# Mutating a minibinder against a Halomonas CheW-like protein

The target is a CheW-like domain-containing protein from Halomonas, possibly just one domain of it.

Target sequence: MQTAGVPMVLFAAGAYRLALEARFVTGMADTPTAHRRVEASALLFQAPCSAPPVYWLTLSDAQGVWQLGVHQPVTLRSLAASELYPLPPLLLARRIHPALCGIAFEPPESRLLLDASKLWMHTHQGPA

Starting binder, 94 residues: GLREELLKMFLPLFEEDKEFEREARRALKRNAKDFKKLMSKFLPAFLDMFSNKDAPEDEDEDDEDEDDKLKKALLEWFMEMLKAFIRRRLRRRR

Predicted starting complex, target first:
């Protein structure tokens, strides 16, 4: 009866606490190796974090491998599906980023839930 | 802006609805203070996901219909989420 939990990678991006499914993450390193890479705080909230990322999560899409820069703590944990609360349609229409799809609510912790397959859909390409 | 208005709507719910407060306290046991603290930290971050209307000029009050819809949807969704969480913790569904 226990837990058909969803394996999740839990991480921080500045002051935000976030979660995405672990099946989308193929690696993690303390040094970036992919040319395609972006910090999570900049990607999701257009707010550069003053602290540099501590780890780089490796993900992939149709264009290949890319990396997401994140802050500590970074943990792997199974969450029950009942702890995941998707956004209803009216709120989905108002998201600032299409990867923001709900919350993981497990007091005393709450996290913003991401659909990793939609993270790179809006590359801002901040070369400068 | 909209963010502060939503915070003002959510925080009193935990003080004015005695039945909801009693159910929430049972689900959280002795953590009612921590629940309010959790919500006060969580709500601002959650609302940052939706601040696409910068409310740049407050002098225009004509967009209230869309903002009212958003406020209502947030409130209803948030209340349903809390009720579902409380029911699971209490496990009194029969």
């Amino acid at each position: 009866m226990q837990t058909a939990g969803v394996p999740m990678v839990l991480f921080a991006a500045g002051a935000y606490r976030l979660a995405l499914e672990a099946r989308f993450v193929t690696g993690m390193a303390d040094t970036p190796t992919a040319h395609r890479r972006v910090e999570a705080s900049a990607l999701l909230f257009q707010a550069p974090c003053s602290a540099p990322p501590v780890y780089w999560l490796t993900l992939s899409d149709a264009q290949g491998v890319w990396q997401l820069g994140v802050h500590q703590p970074v943990t792997l944990r199974s969450l029950a599906a009942s702890e995941l609360y998707p956004l209803p349609p009216l709120l989905l229409a108002r998201r600032i980023h299409p990867a923001l799809c709900g919350i993981a609510f497990e007091p005393p912790e709450s996290r913003l839930l991401l659909d990793a397959s939609k993270l790179w859909m809006h590359t801002h390409q901040g070369p400068a | 802006g909209l963010r502060e208005e939503l915070l003002k709507m959510f925080l009193p719910l935990f003080e004015e609805d005695k039945e909801f407060e009693r159910e929430a306290r049972r689900a959280l046991k002795r953590n009612a203070k921590d629940f309010k603290k959790l919500m006060s930290k969580f709500l601002p971050a959650f609302l940052d996901m939706f601040s696409n209307k910068d409310a740049p000029e407050d002098e225009d009050e004509d967009d209230e219909d869309e903002d009212d819809k958003l406020k209502k949807a947030l409130l209803e969704w948030f209340m349903e989420m809390l009720k579902a969480f409380i029911r699971r913790r209490l496990r009194r569904r029969r």

The site combines nonpolar target residues, including L87, L91, I103, F105 and L112, with the tyrosines Y16 and Y85 and the charged R94 and E106. The binder meets it with its second and third helices. All structures and binding effects here are computed, not measured. Each mutant is made from the best design so far, the parent sequence.

## 1. M49L, L70I, L82I

These mutations are expected to raise affinity, and the mutant becomes the parent sequence. In helix 2, binder L49 keeps methionine's contacts, including a backbone hydrogen bond to target I96, and adds target Y16 and F45. Branched leucine may fit this nonpolar patch better, though its effect is not isolated. The new helix 3 isoleucines keep the old partners, target R94 and F105.

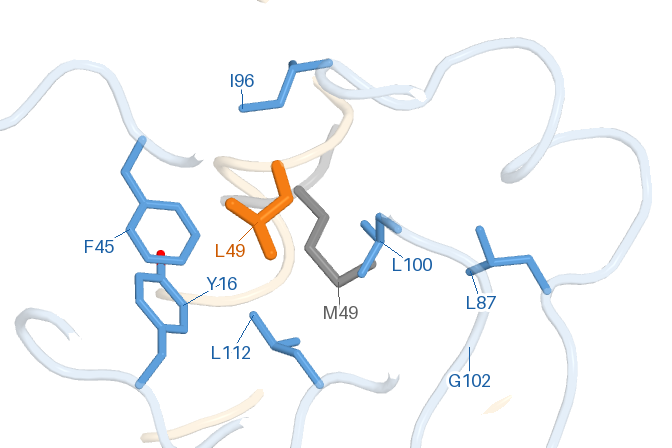
M49L near target Y16, F45, I96 and L112, with the old side chain gray, the new one orange and target residues blue. Here and below, any dashes link polar atoms that lie close in one sampled model; the text counts only contacts that most of the models share.

## 2. S51Q, K53A, F85Y

This mutant is predicted to bind more loosely than the parent sequence and is dropped. Binder Q51, in a loop, gains a backbone hydrogen bond to target R94, while A53 stays clear. The new tyrosine adds target F105 to its P107 contact. These gains do not explain the decline.

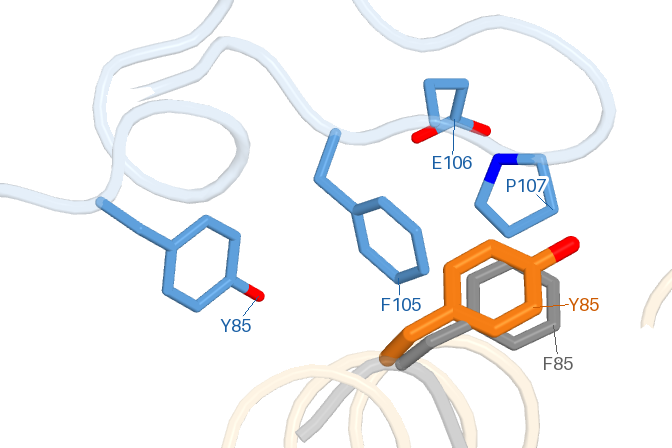
Binder F85Y near target F105, E106 and P107.

## 3. K53T, L74A, M81Q

By prediction, these mutations probably leave binding just as tight, so the parent sequence stays. Binder A74 still reaches target L91, and T53 grazes R94. Polar Q81 keeps target Y85 but loses the nonpolar I103 and F105, at no evident net cost.

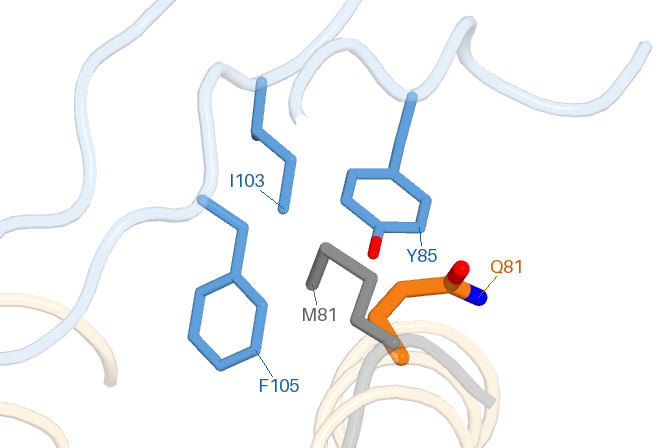
M81Q near target Y85, I103 and F105.

## 4. A45E, F85Y

This pair appears to have no effect on predicted binding and is not kept. Binder residue 45 hydrogen-bonds to target Y16 through its backbone, which glutamate can do as well as alanine. The tyrosine, like phenylalanine, rests against target P107.

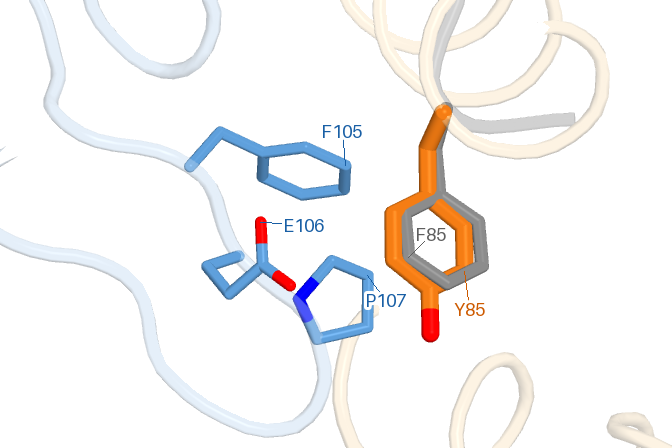
Binder F85Y near target F105, E106 and P107.

## 5. R3F, A45Q

These mutations are expected to leave affinity intact, and the parent sequence stands. Binder residue 3, in helix 1, makes no lasting target contact either way. Q45 preserves the backbone bond to target Y16, again suggesting a tolerant position.

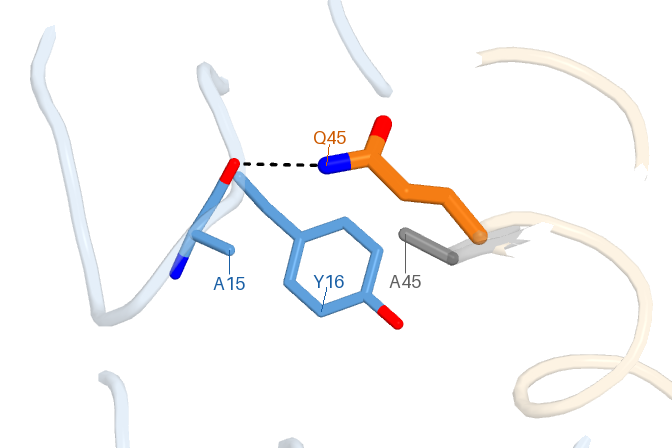
A45Q near target A15 and Y16.

## 6. F46M, D48P, K69E

This mutant is predicted to bind more tightly and becomes the parent sequence. Binder M46 keeps target L112 but releases I103, while P48 only brushes target Y16 and I96, and E69 only brushes L90. Elsewhere, binder F78 gains target F105 and binder F85 gains E106. Flexible methionine may let the helices settle differently, but no mutation can be credited alone.

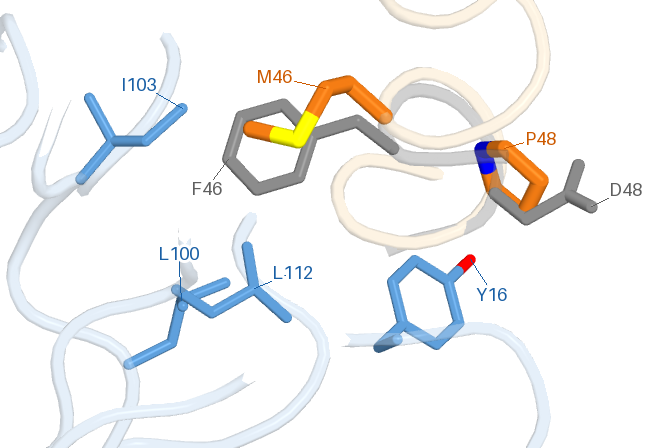
F46M and D48P near target Y16, L100, I103 and L112.

## 7. F50M, S51D

In the model, this pair probably leaves binding just as tight, and it is set aside. Binder M50 keeps target L91, R94 and R95 but loses L87. D51 gains a backbone hydrogen bond to target R94 and a contact with I96, which may offset the loss.

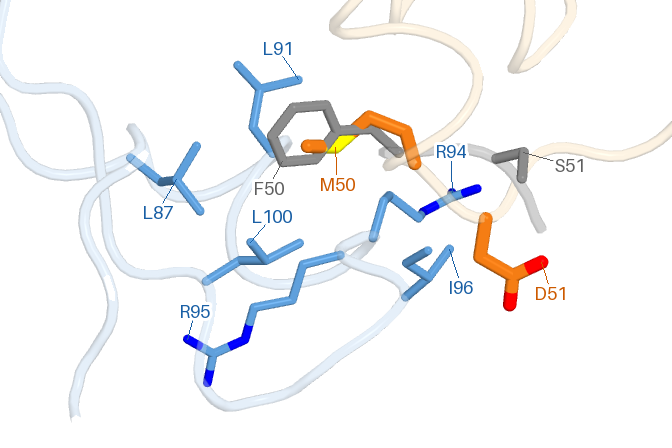
F50M and S51D near target L87, L91, R94, R95 and I96.

## 8. L38V, L74K

These mutations appear to impair predicted binding severely and are rejected. In the parent sequence, binder L38 lies against target P107 and P108, and L74 against L91. The mutant cannot be placed reliably on the target, so its contacts are unknown. Burying a lysine beside leucine is one plausible cause.

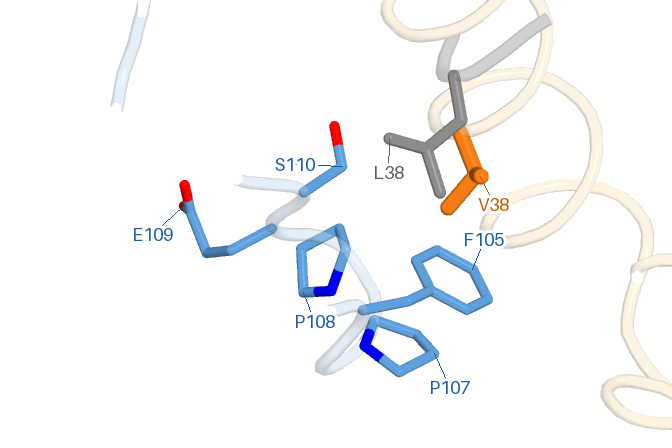
L38V near target F105, P107, P108 and S110.

## 9. I70M, R92E

This pair is expected to leave affinity intact and is not carried forward. Binder M70 adds target L90 to its L91 and R94 contacts. R92 only grazes target E106 in the parent sequence, which may be why reversing its charge is tolerated.

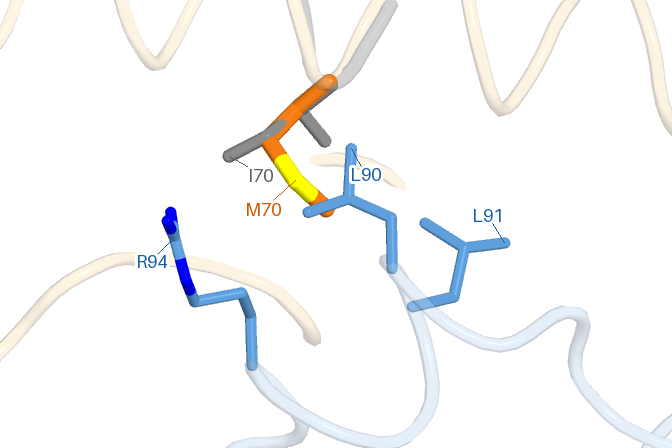
I70M near target L90, L91 and R94.

## 10. I82L, A84V, R92K

Predicted binding is on par with the parent sequence, which remains. Binder L82 still meets target F105, and V84 still meets target Y85, so both swaps preserve nonpolar contacts. K92 makes no lasting contact.

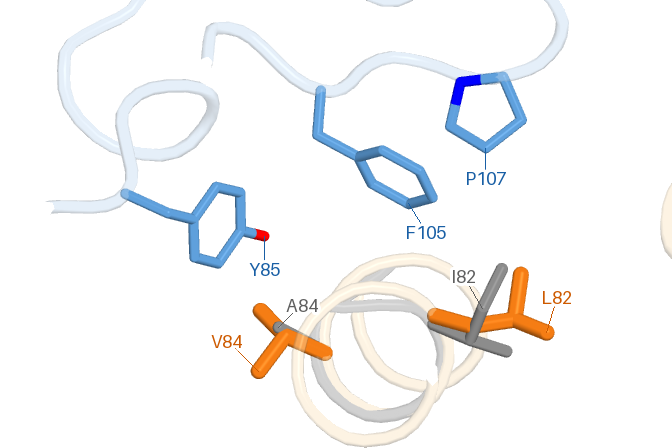
I82L and A84V near target Y85, F105 and P107.

## 11. L38A, F85Y

The modelled binder probably holds the target just as tightly with these mutations, which are not kept. Binder A38 retains target P108 but loses P107, while the tyrosine retains P107 but loses E106. Tolerance of a small residue at 38 points toward L74K as the problem in mutant 8.

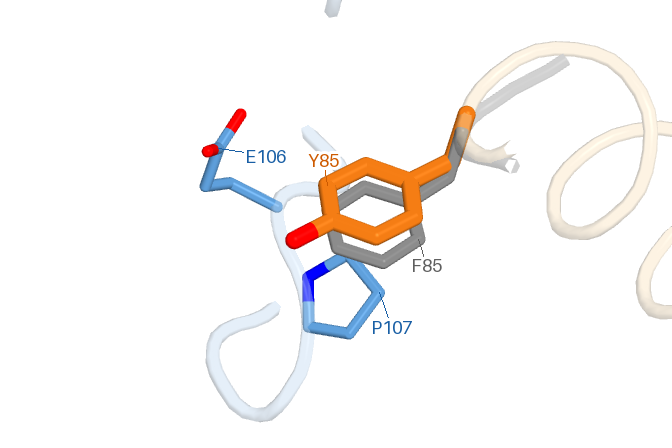
Binder F85Y near target E106 and P107.

## 12. K53E, A73N

This pair appears to have no effect on predicted binding, leaving the parent sequence unchanged. Binder residue 53 stays off the target with either charge. N73 adds target L90 to alanine's L91 contact, though a polar amide offers leucines little.

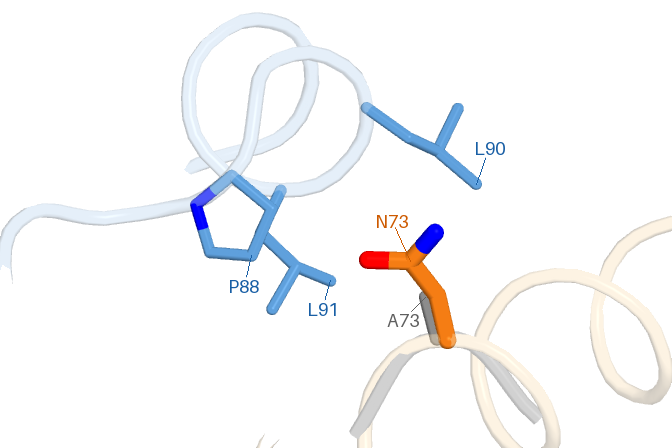
A73N near target P88, L90 and L91.

## 13. F35M, S51A, E66A

These mutations are expected to leave affinity intact and are set aside. Binder M35 keeps target P107, and A51 loses only faint contacts. A66 gives up the salt bridge to target R94, suggesting that this charge pair is dispensable.

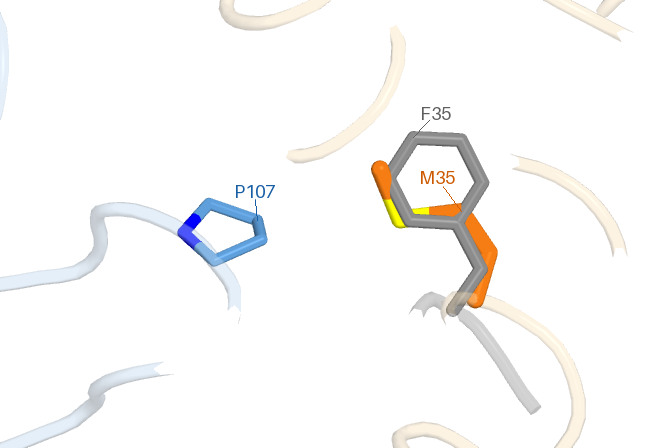
F35M near target P107.

## 14. L38F, A84L, R88K

This mutant is predicted to bind more loosely and is dropped. Binder F38 shifts from target P107 and P108 to I103, F105 and S110, while L84 keeps target Y85. In helix 3, K88 holds target S82 but loses arginine's hydrogen bond to target Y85 and salt bridge to E106. Lysine may be unable to span as many partners, though the larger residues could also contribute.

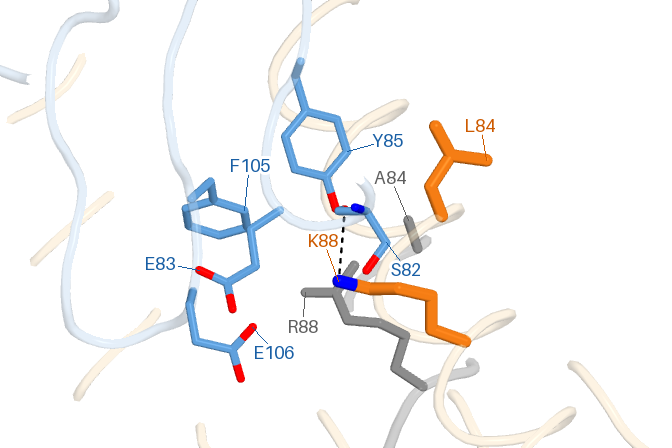
R88K and A84L near target S82, Y85, F105 and E106.

## 15. S51Q, A84G

By prediction, this pair probably leaves binding tighter, and the mutant becomes the parent sequence. Binder Q51, like serine, only skims target R94 and I96. G84 largely withdraws from target Y85, while binder R88 gains a contact with target E83 and a hydrogen bond to the F105 backbone. Removing the methyl group may give that arginine room, although glycine is not tested alone.

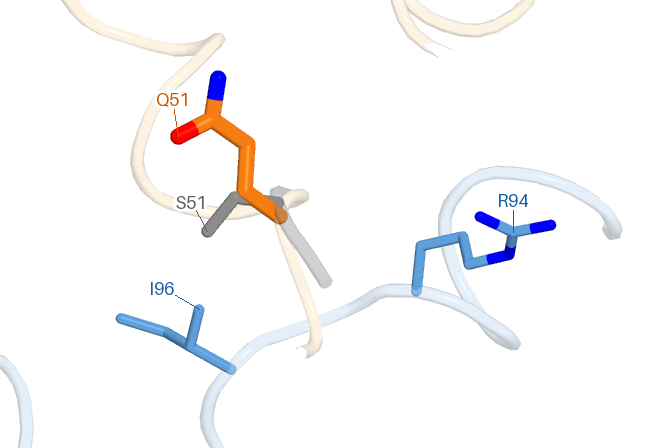
S51Q near target R94 and I96.

## 16. L38A, A73M

These mutations appear to impair predicted binding and are rejected. Binder A38 trades target P107 for F105, while M73 touches target L90 and L91 just as alanine does. Since an earlier parent sequence tolerates L38A, the longer methionine may be crowding those leucines.

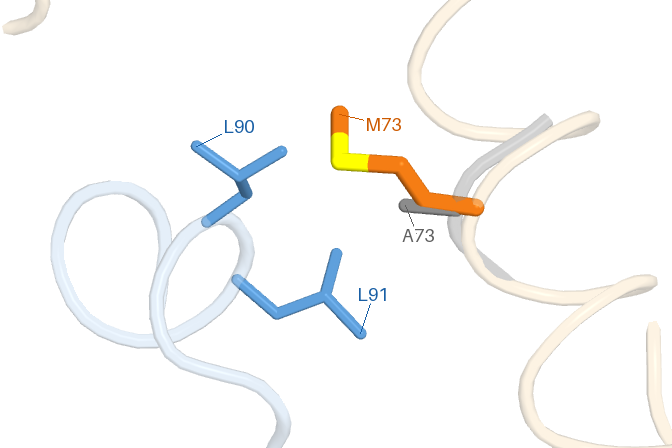
A73M near target L90 and L91.

## 17. L74F, R88L

This pair is expected to lower affinity sharply and is discarded. Binder F74 still meets target L91, but with more bulk. L88 keeps only a contact with target S82, losing the hydrogen bonds and the salt bridge to E106, which leucine's side chain cannot form. That loss is a plausible cause, though the phenylalanine may share the blame.

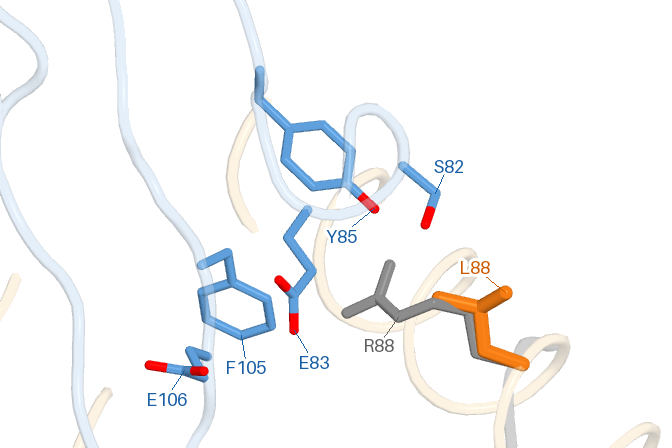
R88L near target S82, E83, Y85, F105 and E106.

## 18. L28M, L75I

This mutant is predicted to bind more tightly and becomes the parent sequence. Neither binder position, 28 in helix 2 or 75 in helix 3, makes lasting target contact before or after, and binder N52 loses a hydrogen bond to the target R95 backbone. The contacts do not explain the gain, which might come from packing within the binder.

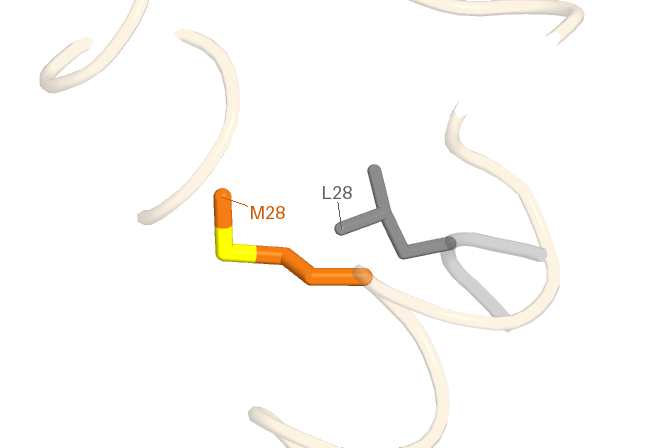
L28M, with no target residue close enough to draw.

## What this target wants from a binder

The best design is mutant 18, which carries L28M, F46M, D48P, M49L, S51Q, K69E, L70I, L75I, L82I and A84G. It is predicted to bind far better than the starting binder, with a confidently modelled interface.

Final sequence: GLREELLKMFLPLFEEDKEFEREARRAMKRNAKDFKKLMSKFLPAMLPLFQNKDAPEDEDEDDEDEDDEIKKALIEWFMEMIKGFIRRRLRRRR

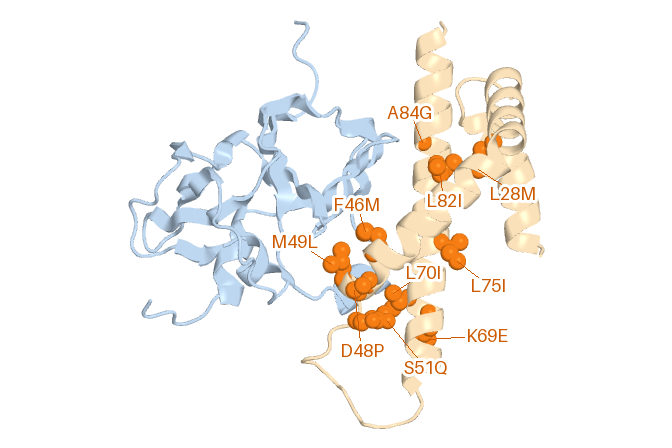
The final complex, with the target pale blue, the binder pale orange and side chains that differ from the start as orange spheres.

The predictions favor a nonpolar core. On helix 2, binder M46 covers target I103 and L112, L49 meets Y16, F45 and L112, and F50 lies against L87 and L91. On helix 3, binder W77, never mutated, spans target Y85, L87, P88 and I103 and hydrogen-bonds to the P86 backbone. Binder F78, M81 and I82 gather around target F105, and binder F85 covers P107.

Beside this core, the predictions favor arginine at binder position 88, linking target S82, Y85, F105 and E106, perhaps helped by glycine at 84. Binder positions 73 and 74, facing target L91, seem to suit small or moderate uncharged side chains. Binder positions 45, 53 and 66 look more forgiving.

The changes to avoid are replacing binder R88, placing lysine or phenylalanine at 74, and adding bulk at 38 or 73. Each comes paired with other mutations, so these cautions remain inferences.